The target is a Wnt family protein from Flavobacteriaceae.

Target sequence: MLTKIFLGKPQYLFPTYKATRKTIQIANRLYGKAHHKDNVTNAFRHALWNFLIAKKCFAQNNSVEKSVAWAETITNLHEKLMPNKPLPKTMDLHNNFVGRKVFKKHYMLETDEEIIKCFTELIRQAQKVENVKDITKDSLQLVYIEDYENER

Starting minibinder: MSKKEKKKILKAIFEFFFDALDDFAENFNDSDDGYEAFEKIIEAFQKAIRRLSKEFDDEVKEEHEKFEMLLEMLKDWVEFRR

Backbone model:
């Protein structure tokens, strides 16, 4: 599965790797270890991850559609291979989708500062959910399960 | 042994490791012990690939670097899940 995907499209290996490292770096810098819990900072990380994968692939292929398709393929694969309980998994898949939709709209954003502002604004509009059924298909709101410290 | 044959052997071994990782992931339990075991298995693959690349006198450096990057990204994916 992994071998087939990456050996079929080796040009995306390095962009995907760099996007993943950068996402972790930004999330660690902004939120410390908090983004590892199923709160709104985790939602931020997943959405940003999809955006950065698409952005770095877009730099090579100049195609919004191809870049988003690859981000979806890779982050769906991650969710399949790294098992999780149904609600956190559905949360992550939804927030991944939101990140890809943001890229479709804002693929021209260039700086980390602009990108971070965009996704930090999404945190303010995020929806807390308790059940898989609460996650509306195609909603553009980030979703989260656990409270994060409210000083932010 | 030719450079081409060395690359083919390295790729076959790497594909075998990924098939084994896919099997482990299917039986993976979402726990701290499960994540740690996954990371240790990936690190064992990294060590094996590094030793093999050295035994091939670095003639497979490009393939080794690609596989190393994949294995590092899988470790990041484990961290991402935690």
């Amino acid at each position: 599965m992994l071998t087939k995907i990456f050996l079929g499209k080796p040009q995306y290996l390095f962009p995907t790797y760099k996007a993943t490292r950068k996402t972790i770096q930004i999330a660690n810098r902004l939120y410390g270890k908090a983004h590892h819990k199923d709160n709104v900072t985790n939602a931020f990380r997943h959405a940003l991850w999809n955006f950065l994968i698409a952005k770095k692939c877009f730099a090579q292929n100049n195609s919004v559609e191809k870049s988003v398709a690859w981000a979806e393929t890779i982050t769906n694969l991650h969710e399949k291979l790294m098992p999780n309980k149904p609600l956190p998994k559905t949360m992550d898949l939804h927030n991944n989708f939101v990140g890809r939709k943001v890229f479709k709209k804002h693929y021209m954003l260039e700086t980390d500062e602009e990108i971070i502002k965009c996704f930090t604004e999404l945190i303010r509009q995020a929806q807390k959910v308790e059940n898989v059924k609460d996650i509306t298909k195609d909603s553009l709101q980030l979703v989260y399960i656990e409270d994060y410290e409210n000083e932010r | 042994m030719s450079k081409k044959e060395k690359k083919k052997i390295l790729k076959a071994i790497f594909e075998f490791f990924f098939d084994a990782l896919d099997d482990f992931a299917e039986n993976f339990n979402d726990s701290d012990d499960g994540y740690e075991a996954f990371e240790k298995i990936i690190e064992a693959f990294q060590k094996a690939i590094r030793r093999l690349s050295k035994e091939f006198d670095d003639e497979v450096k490009e393939e080794h670097e690609k596989f190393e990057m994949l294995l590092e990204m899988l470790k990041d994916w484990v961290e991402f899940r935690r």

All structures and binding outcomes here are computed predictions, with no experimental measurement behind them.

## Mutant 1: F14Q

Phe14, in the binder's first helix, has no stable contact with the target. With glutamine there, the design is predicted to bind better and becomes the template, the basis for further changes. Gln14 only grazes target Leu7, while binder Phe28 and Tyr35 reach target Met82, so the benefit may be indirect.

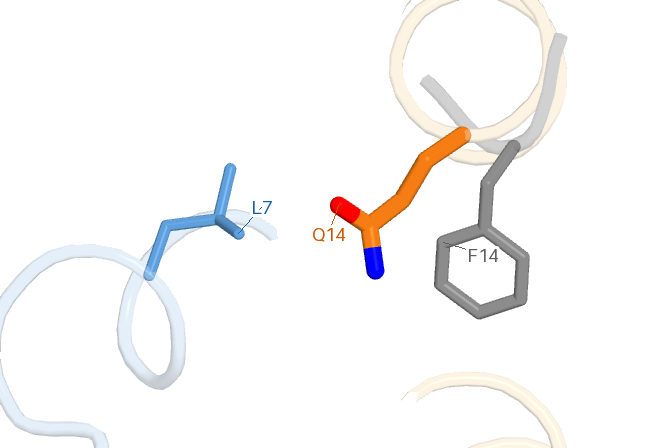
F14Q beside target Leu7, with the old side chain gray, the new one orange and the target blue. These views use one predicted model apiece and draw its polar contacts as dashes; the text follows the consensus of the predictions, so the two can differ.

## Mutant 2: L21T/E72D/D76E/R81L

Binder Asp76 forms a salt bridge with target Arg21, and binder Arg81 another with target Glu79. The binder's Glu72 grazes target Tyr17, and its Leu21 has no stable contact. This mutant is predicted to bind far worse. It cannot be placed reliably on the target, so disrupted salt bridges are only a guess.

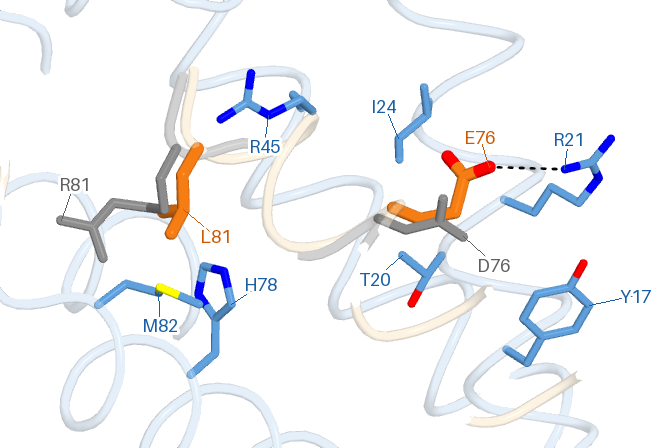
R81L and D76E, with target Arg21, Ile24, His78 and Met82.

## Mutant 3: M69T/L70I/W77F/F80M

In binder helix 3, Met69 and Leu70 share target Leu13, while Trp77 and Phe80 share target Trp49. The result is predicted to bind far better and becomes the template. All the replacements keep those contacts, Met80 adds a backbone hydrogen bond to target His78, and binder Lys66 and Glu72 settle against the target. Less bulk may let the helix seat more closely, though no single change can be credited.

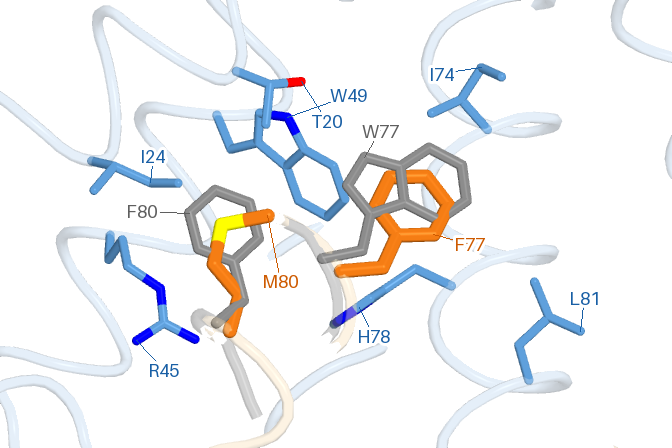
W77F and F80M among target Ile24, Arg45, Trp49 and His78.

## Mutant 4: T69F/F77W/R82G

Binder Thr69 lies against target Leu13, Phe14 and Tyr17, and binder Phe77 against target Trp49. The binder's terminal Arg82 pairs with target Asp38 and Asp92. Predicted binding is far worse, and no reliable complex emerges. Added bulk and the loss of arginine's charge are both plausible causes.

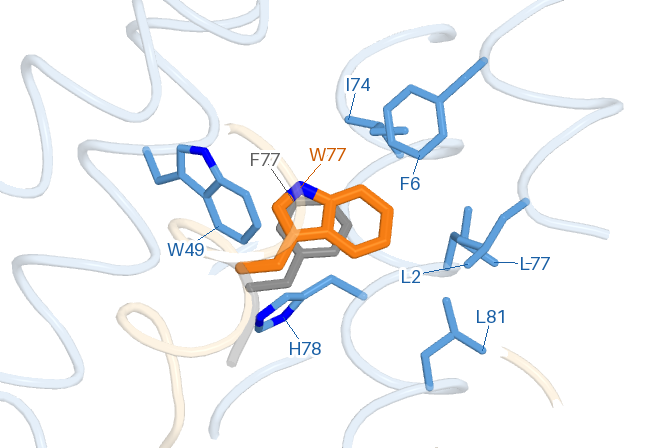
F77W among target Trp49, Ile74, His78 and Leu81.

## Mutant 5: D30S/F38L/E72D

The binder's Asp30 brushes target Pro83 and Asn84, and its Phe38 and Glu72 rest on target Met82 and Tyr17, respectively. The mutant is predicted to bind far worse. The replacements keep much the same partners, which explains little, although binder Asp22 loses its hydrogen bond to the backbone of target Met1.

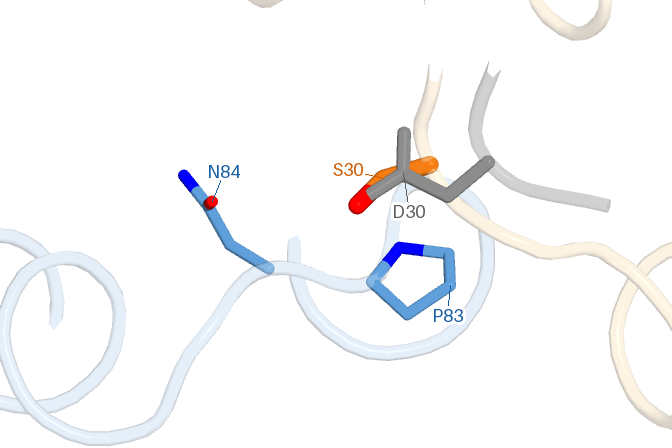
D30S beside target Pro83 and Asn84.

## Mutant 6: F18A/N29L/S31T/M73L

Binder Phe18 covers target Leu2 and Thr3, and binder Met73 meets target Phe6, Thr16 and Tyr17. Asn29 and Ser31, in a binder loop, have no stable contacts. Predicted to bind better, this mutant takes over as template.

Leu29 now reaches target Met82, and Leu73 adds target Thr20. Around Ala18, binder Glu15 and Asp19 form salt bridges with target Lys4, and binder Asp22 hydrogen-bonds to the backbone of target Thr3. Removing the ring may let these acids approach the target's N-terminus.

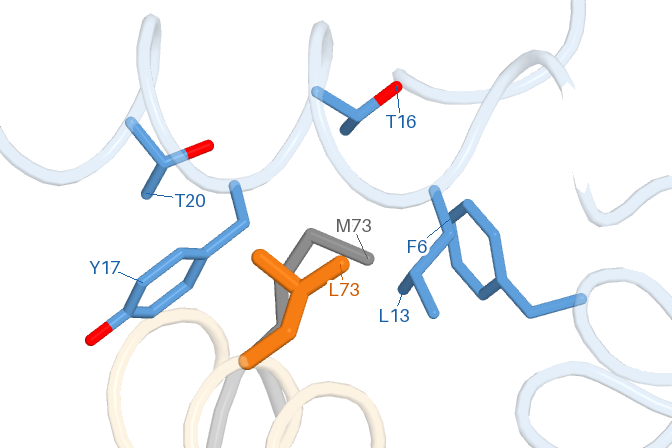
M73L against target Phe6, Thr16, Tyr17 and Thr20.

## Mutant 7: E15Y/D30G/D57G

Binder Glu15 pairs with target Lys4, while the binder's loop residues Asp30 and Asp57 have no stable target partner. The combination is predicted to bind better and is carried forward as the template. Tyr15 lies against target Lys4 and Leu7. Aromatic packing may be worth more here than a salt bridge, though the glycines could also contribute.

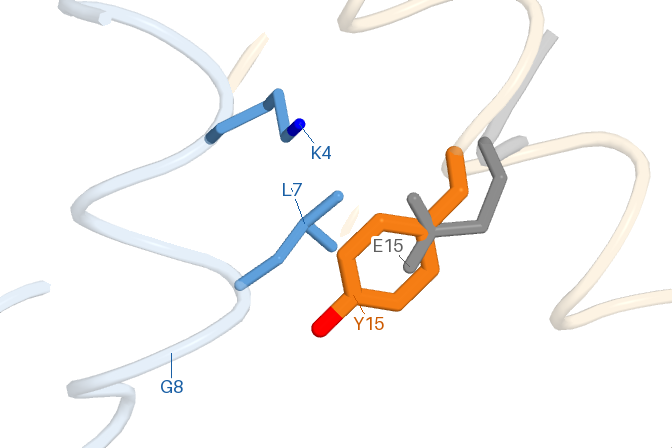
E15Y beside target Lys4, Leu7 and Gly8.

## Mutant 8: K66N/T69L/R81I

Binder Lys66 and Thr69 both touch target Phe14, and binder Arg81 touches target Met82. The design is predicted to bind worse. Leu69 keeps threonine's partners and Ile81 adds target His78, but binder Glu72 leaves target Tyr17 and binder Leu29 leaves target Met82. A larger residue at 69 may nudge the helix outward.

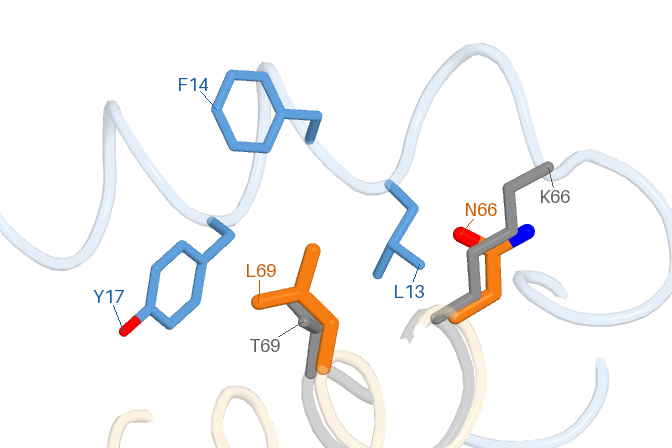
T69L and K66N, with target Leu13, Phe14 and Tyr17.

## Mutant 9: Y35F/E72K/D76P/M80V

Binder Tyr35, Glu72, Asp76 and Met80 contact target Met82, Tyr17, Arg21 and Arg45, respectively. With all four changed, predicted binding is far worse. Each of those contacts disappears, including the Arg21 salt bridge. Proline also lacks the amide hydrogen a helix relies on, so it probably distorts binder helix 3.

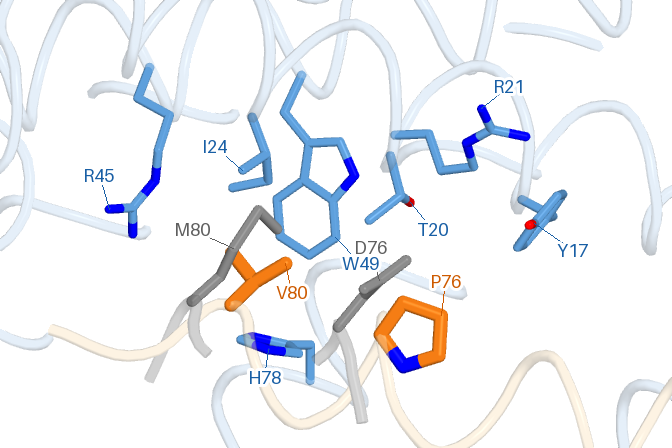
M80V and D76P, with target Arg21, Ile24, Arg45 and Trp49.

## Mutant 10: A18K/L29Y/T69I/L74M

Binder Ala18 and Leu74 share target Thr3, while binder Leu29 meets target Met82 and binder Thr69 sits by target Phe14. This set is predicted to bind far worse. Ile69 keeps its partners, but Lys18 and Tyr29 find none, and Met74 loses Thr3. Binder Asp19 also parts from target Lys4, perhaps because the new lysine repels that positive charge.

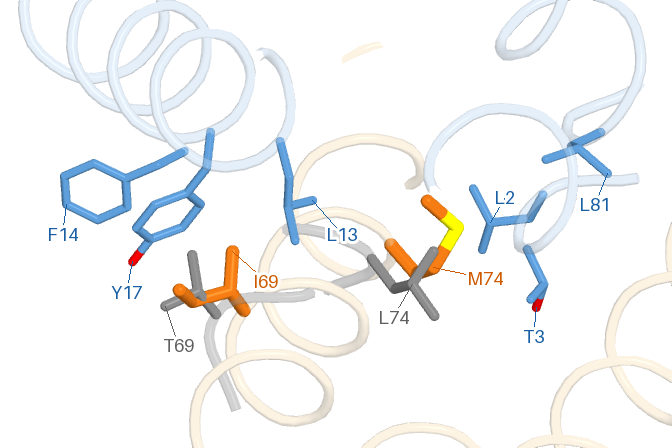
T69I and L74M, with target Leu2, Thr3, Leu13 and Phe14.

## Mutant 11: F67T/E72A/F77Y

Binder Phe67 and Glu72 touch target Leu7 and Tyr17, respectively, and binder Phe77 nestles among target Leu2, Trp49, Ile74 and His78. The prediction is for far worse binding. Tyr77 gains contacts, including a hydrogen bond to the Ile74 backbone, but Thr67 loses Leu7 and binder Asp22 loses its hydrogen bonds to target Thr3. Those losses may outweigh the gains.

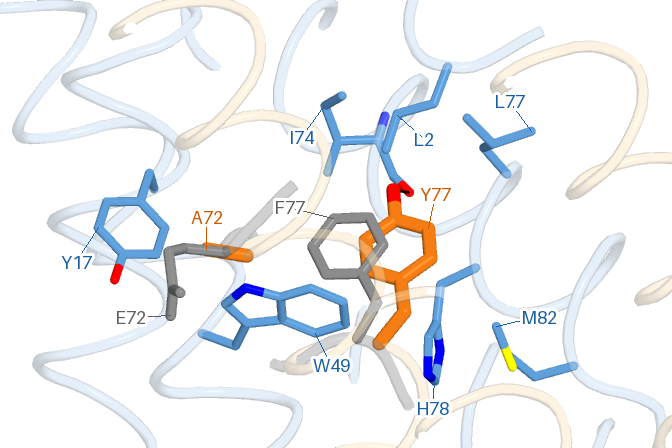
F77Y and E72A, with target Tyr17, Trp49, Ile74 and His78.

## Mutant 12: Y15E/L74I/F77W/E79Q

Binder Tyr15, Leu74, Phe77 and Glu79 lean on target Lys4, Thr3, Trp49 and Ile24, respectively. The mutant is predicted to bind far worse than the template. Glu15 only skims the target and Ile74 loses Thr3, although Gln79 adds a backbone hydrogen bond to target His36. Trp77 reaches nothing new, suggesting that its extra bulk brings no return.

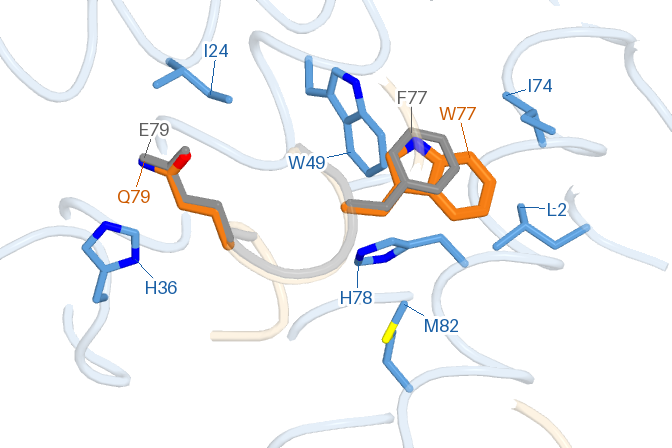
F77W and E79Q, with target Ile24, His36, Trp49 and His78.

## Mutant 13: A18R/F67I/E72K/D76E

Binder Ala18, Phe67 and Glu72 touch target Thr3, Leu7 and Tyr17, respectively, and binder Asp76 pairs with target Arg21. Predicted binding comes out far worse. Ile67 loses Leu7, and Glu76 still touches Arg21 but forms no salt bridge. Length as well as charge seems to matter at 76.

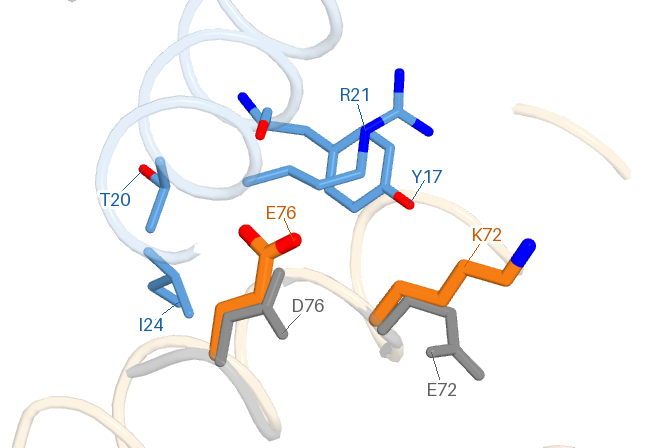
D76E and E72K against target Tyr17, Thr20, Arg21 and Ile24.

## Mutant 14: D19G/E26L/K66V/V78H

Binder Asp19 pairs with target Lys4 and binder Lys66 rests on target Phe14, while the binder's Glu26 and Val78 make only glancing contacts. This version is predicted to bind worse. Val66 keeps Phe14 and Leu26 settles on target Leu81, but Gly19 gives up the salt bridge and may loosen binder helix 1.

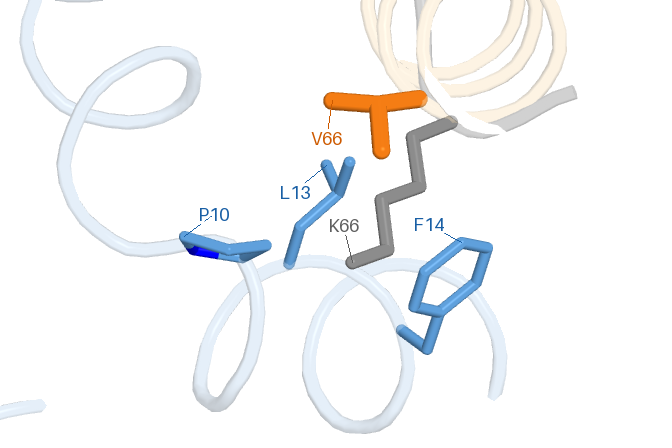
K66V beside target Pro10, Leu13 and Phe14.

## Mutant 15: Y35L/M80W/R81M/R82P

Binder Tyr35 and Arg81 touch target Met82, binder Met80 reaches target Trp49, and binder Arg82 bridges target Asp38 and Asp92. The changes leave a design predicted to bind far worse. Leu35 disengages, Pro82 cannot form the salt bridges, and Trp80 shifts toward target His36 as Met81 takes its place. The tail appears to slip out of register.

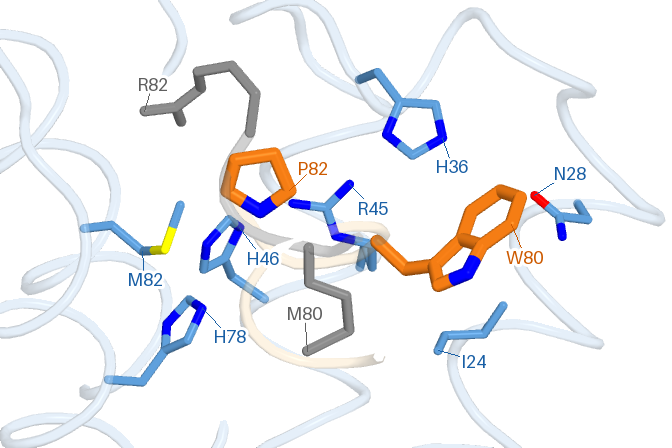
R82P and M80W, with target Ile24, His36, Arg45 and His78.

## Mutant 16: D19Q/D22L/E72V/D76W

Binder Asp19 and Asp76 pair with target Lys4 and Arg21, respectively. Binder Asp22 hydrogen-bonds to the target backbone from Leu2 to Lys4, and binder Glu72 touches target Tyr17. Without these acids, the design is predicted to bind worse. Gln19 disengages and Leu22 touches only target Met1. Val72 and Trp76 still pack, but apparently cannot make up for the lost polar bonds.

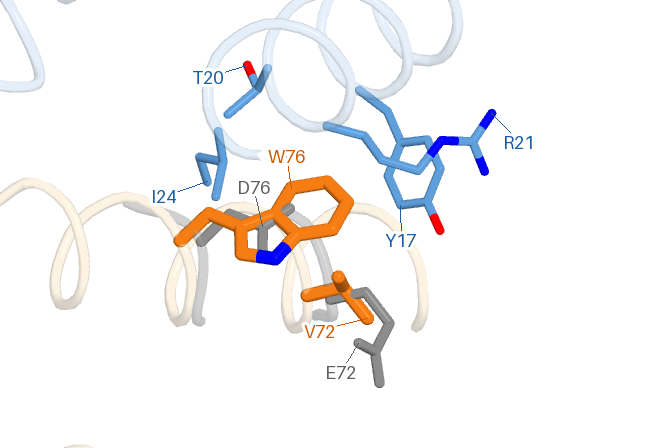
D76W and E72V against target Tyr17, Thr20, Arg21 and Ile24.

## Mutant 17: I70V/L73F/V78A/R81T

Binder Ile70 spans target Thr3, Phe6, Leu7 and Leu13, sharing Phe6 with binder Leu73. The binder's Val78 and Arg81 lie by target Met82. Binding is predicted to be far worse. Val70 retains only Leu13, while Phe73 adds target Leu2. The ring probably cannot replace the packing lost at 70.

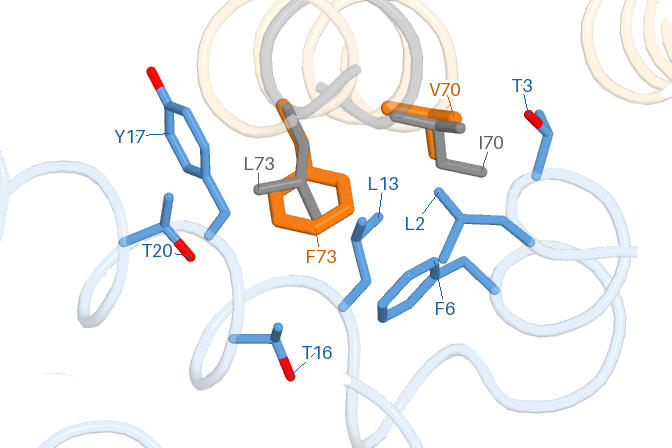
L73F and I70V among target Leu2, Phe6, Leu13 and Tyr17.

## Mutant 18: R81Y

Arg81, in the binder's tail, rests on target Met82. This single change is predicted to make binding worse. Tyr81 keeps Met82 and hydrogen-bonds to the backbone of target Pro83, but binder Arg82 loses its backbone hydrogen bond to target Asn42. The ring may pull the tail from its preferred position.

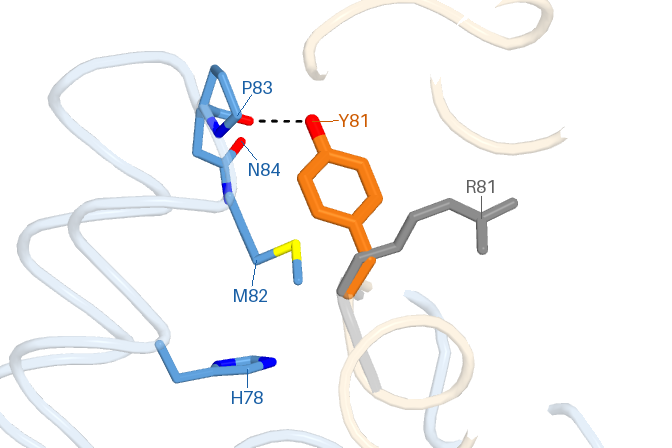
R81Y beside target His78, Met82, Pro83 and Asn84.

## The best design

Mutant 7 is the best overall and is predicted to bind far better than the starting design. It carries F14Q/E15Y/F18A/N29L/D30G/S31T/D57G/M69T/L70I/M73L/W77F/F80M.

Final sequence: MSKKEKKKILKAIQYFFADALDDFAENFLGTDDGYEAFEKIIEAFQKAIRRLSKEFGDEVKEEHEKFETILELLKDFVEMRR

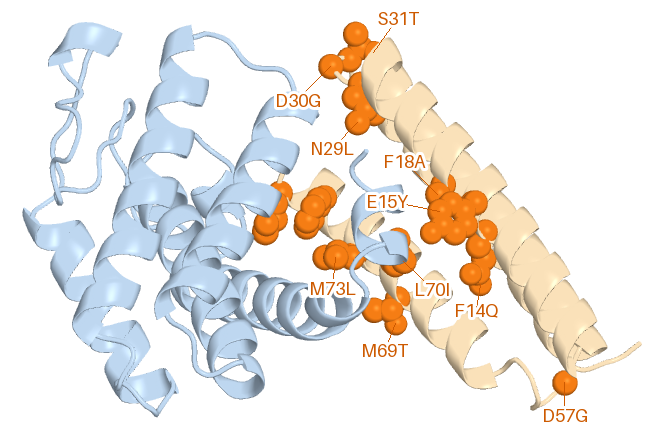
The final complex, with the target pale blue, the binder pale orange and side chains that differ from the start as orange spheres.

## What the target wants

Most changes came in groups, so preferences at single positions are inferences. Along binder helix 3, the predictions favor a close fit over bulk: small Thr69, aliphatic Ile70, Leu73 and Leu74, aromatic Phe67 on target Leu7, and Phe77 and flexible Met80 beside target Trp49. On binder helix 1, they favor aromatic Tyr15 and small Ala18.

The favored polar anchors are binder Asp19 for target Lys4, binder Asp22 for the target's N-terminal backbone, binder Asp76 for target Arg21, and binder Arg82 for target Asp38 and Asp92.

In the binder, the predictions argue against positive charge at 18, larger residues at 69, 77 or 80, tyrosine at 81, and replacing any of these anchors, even with a side chain of the same charge.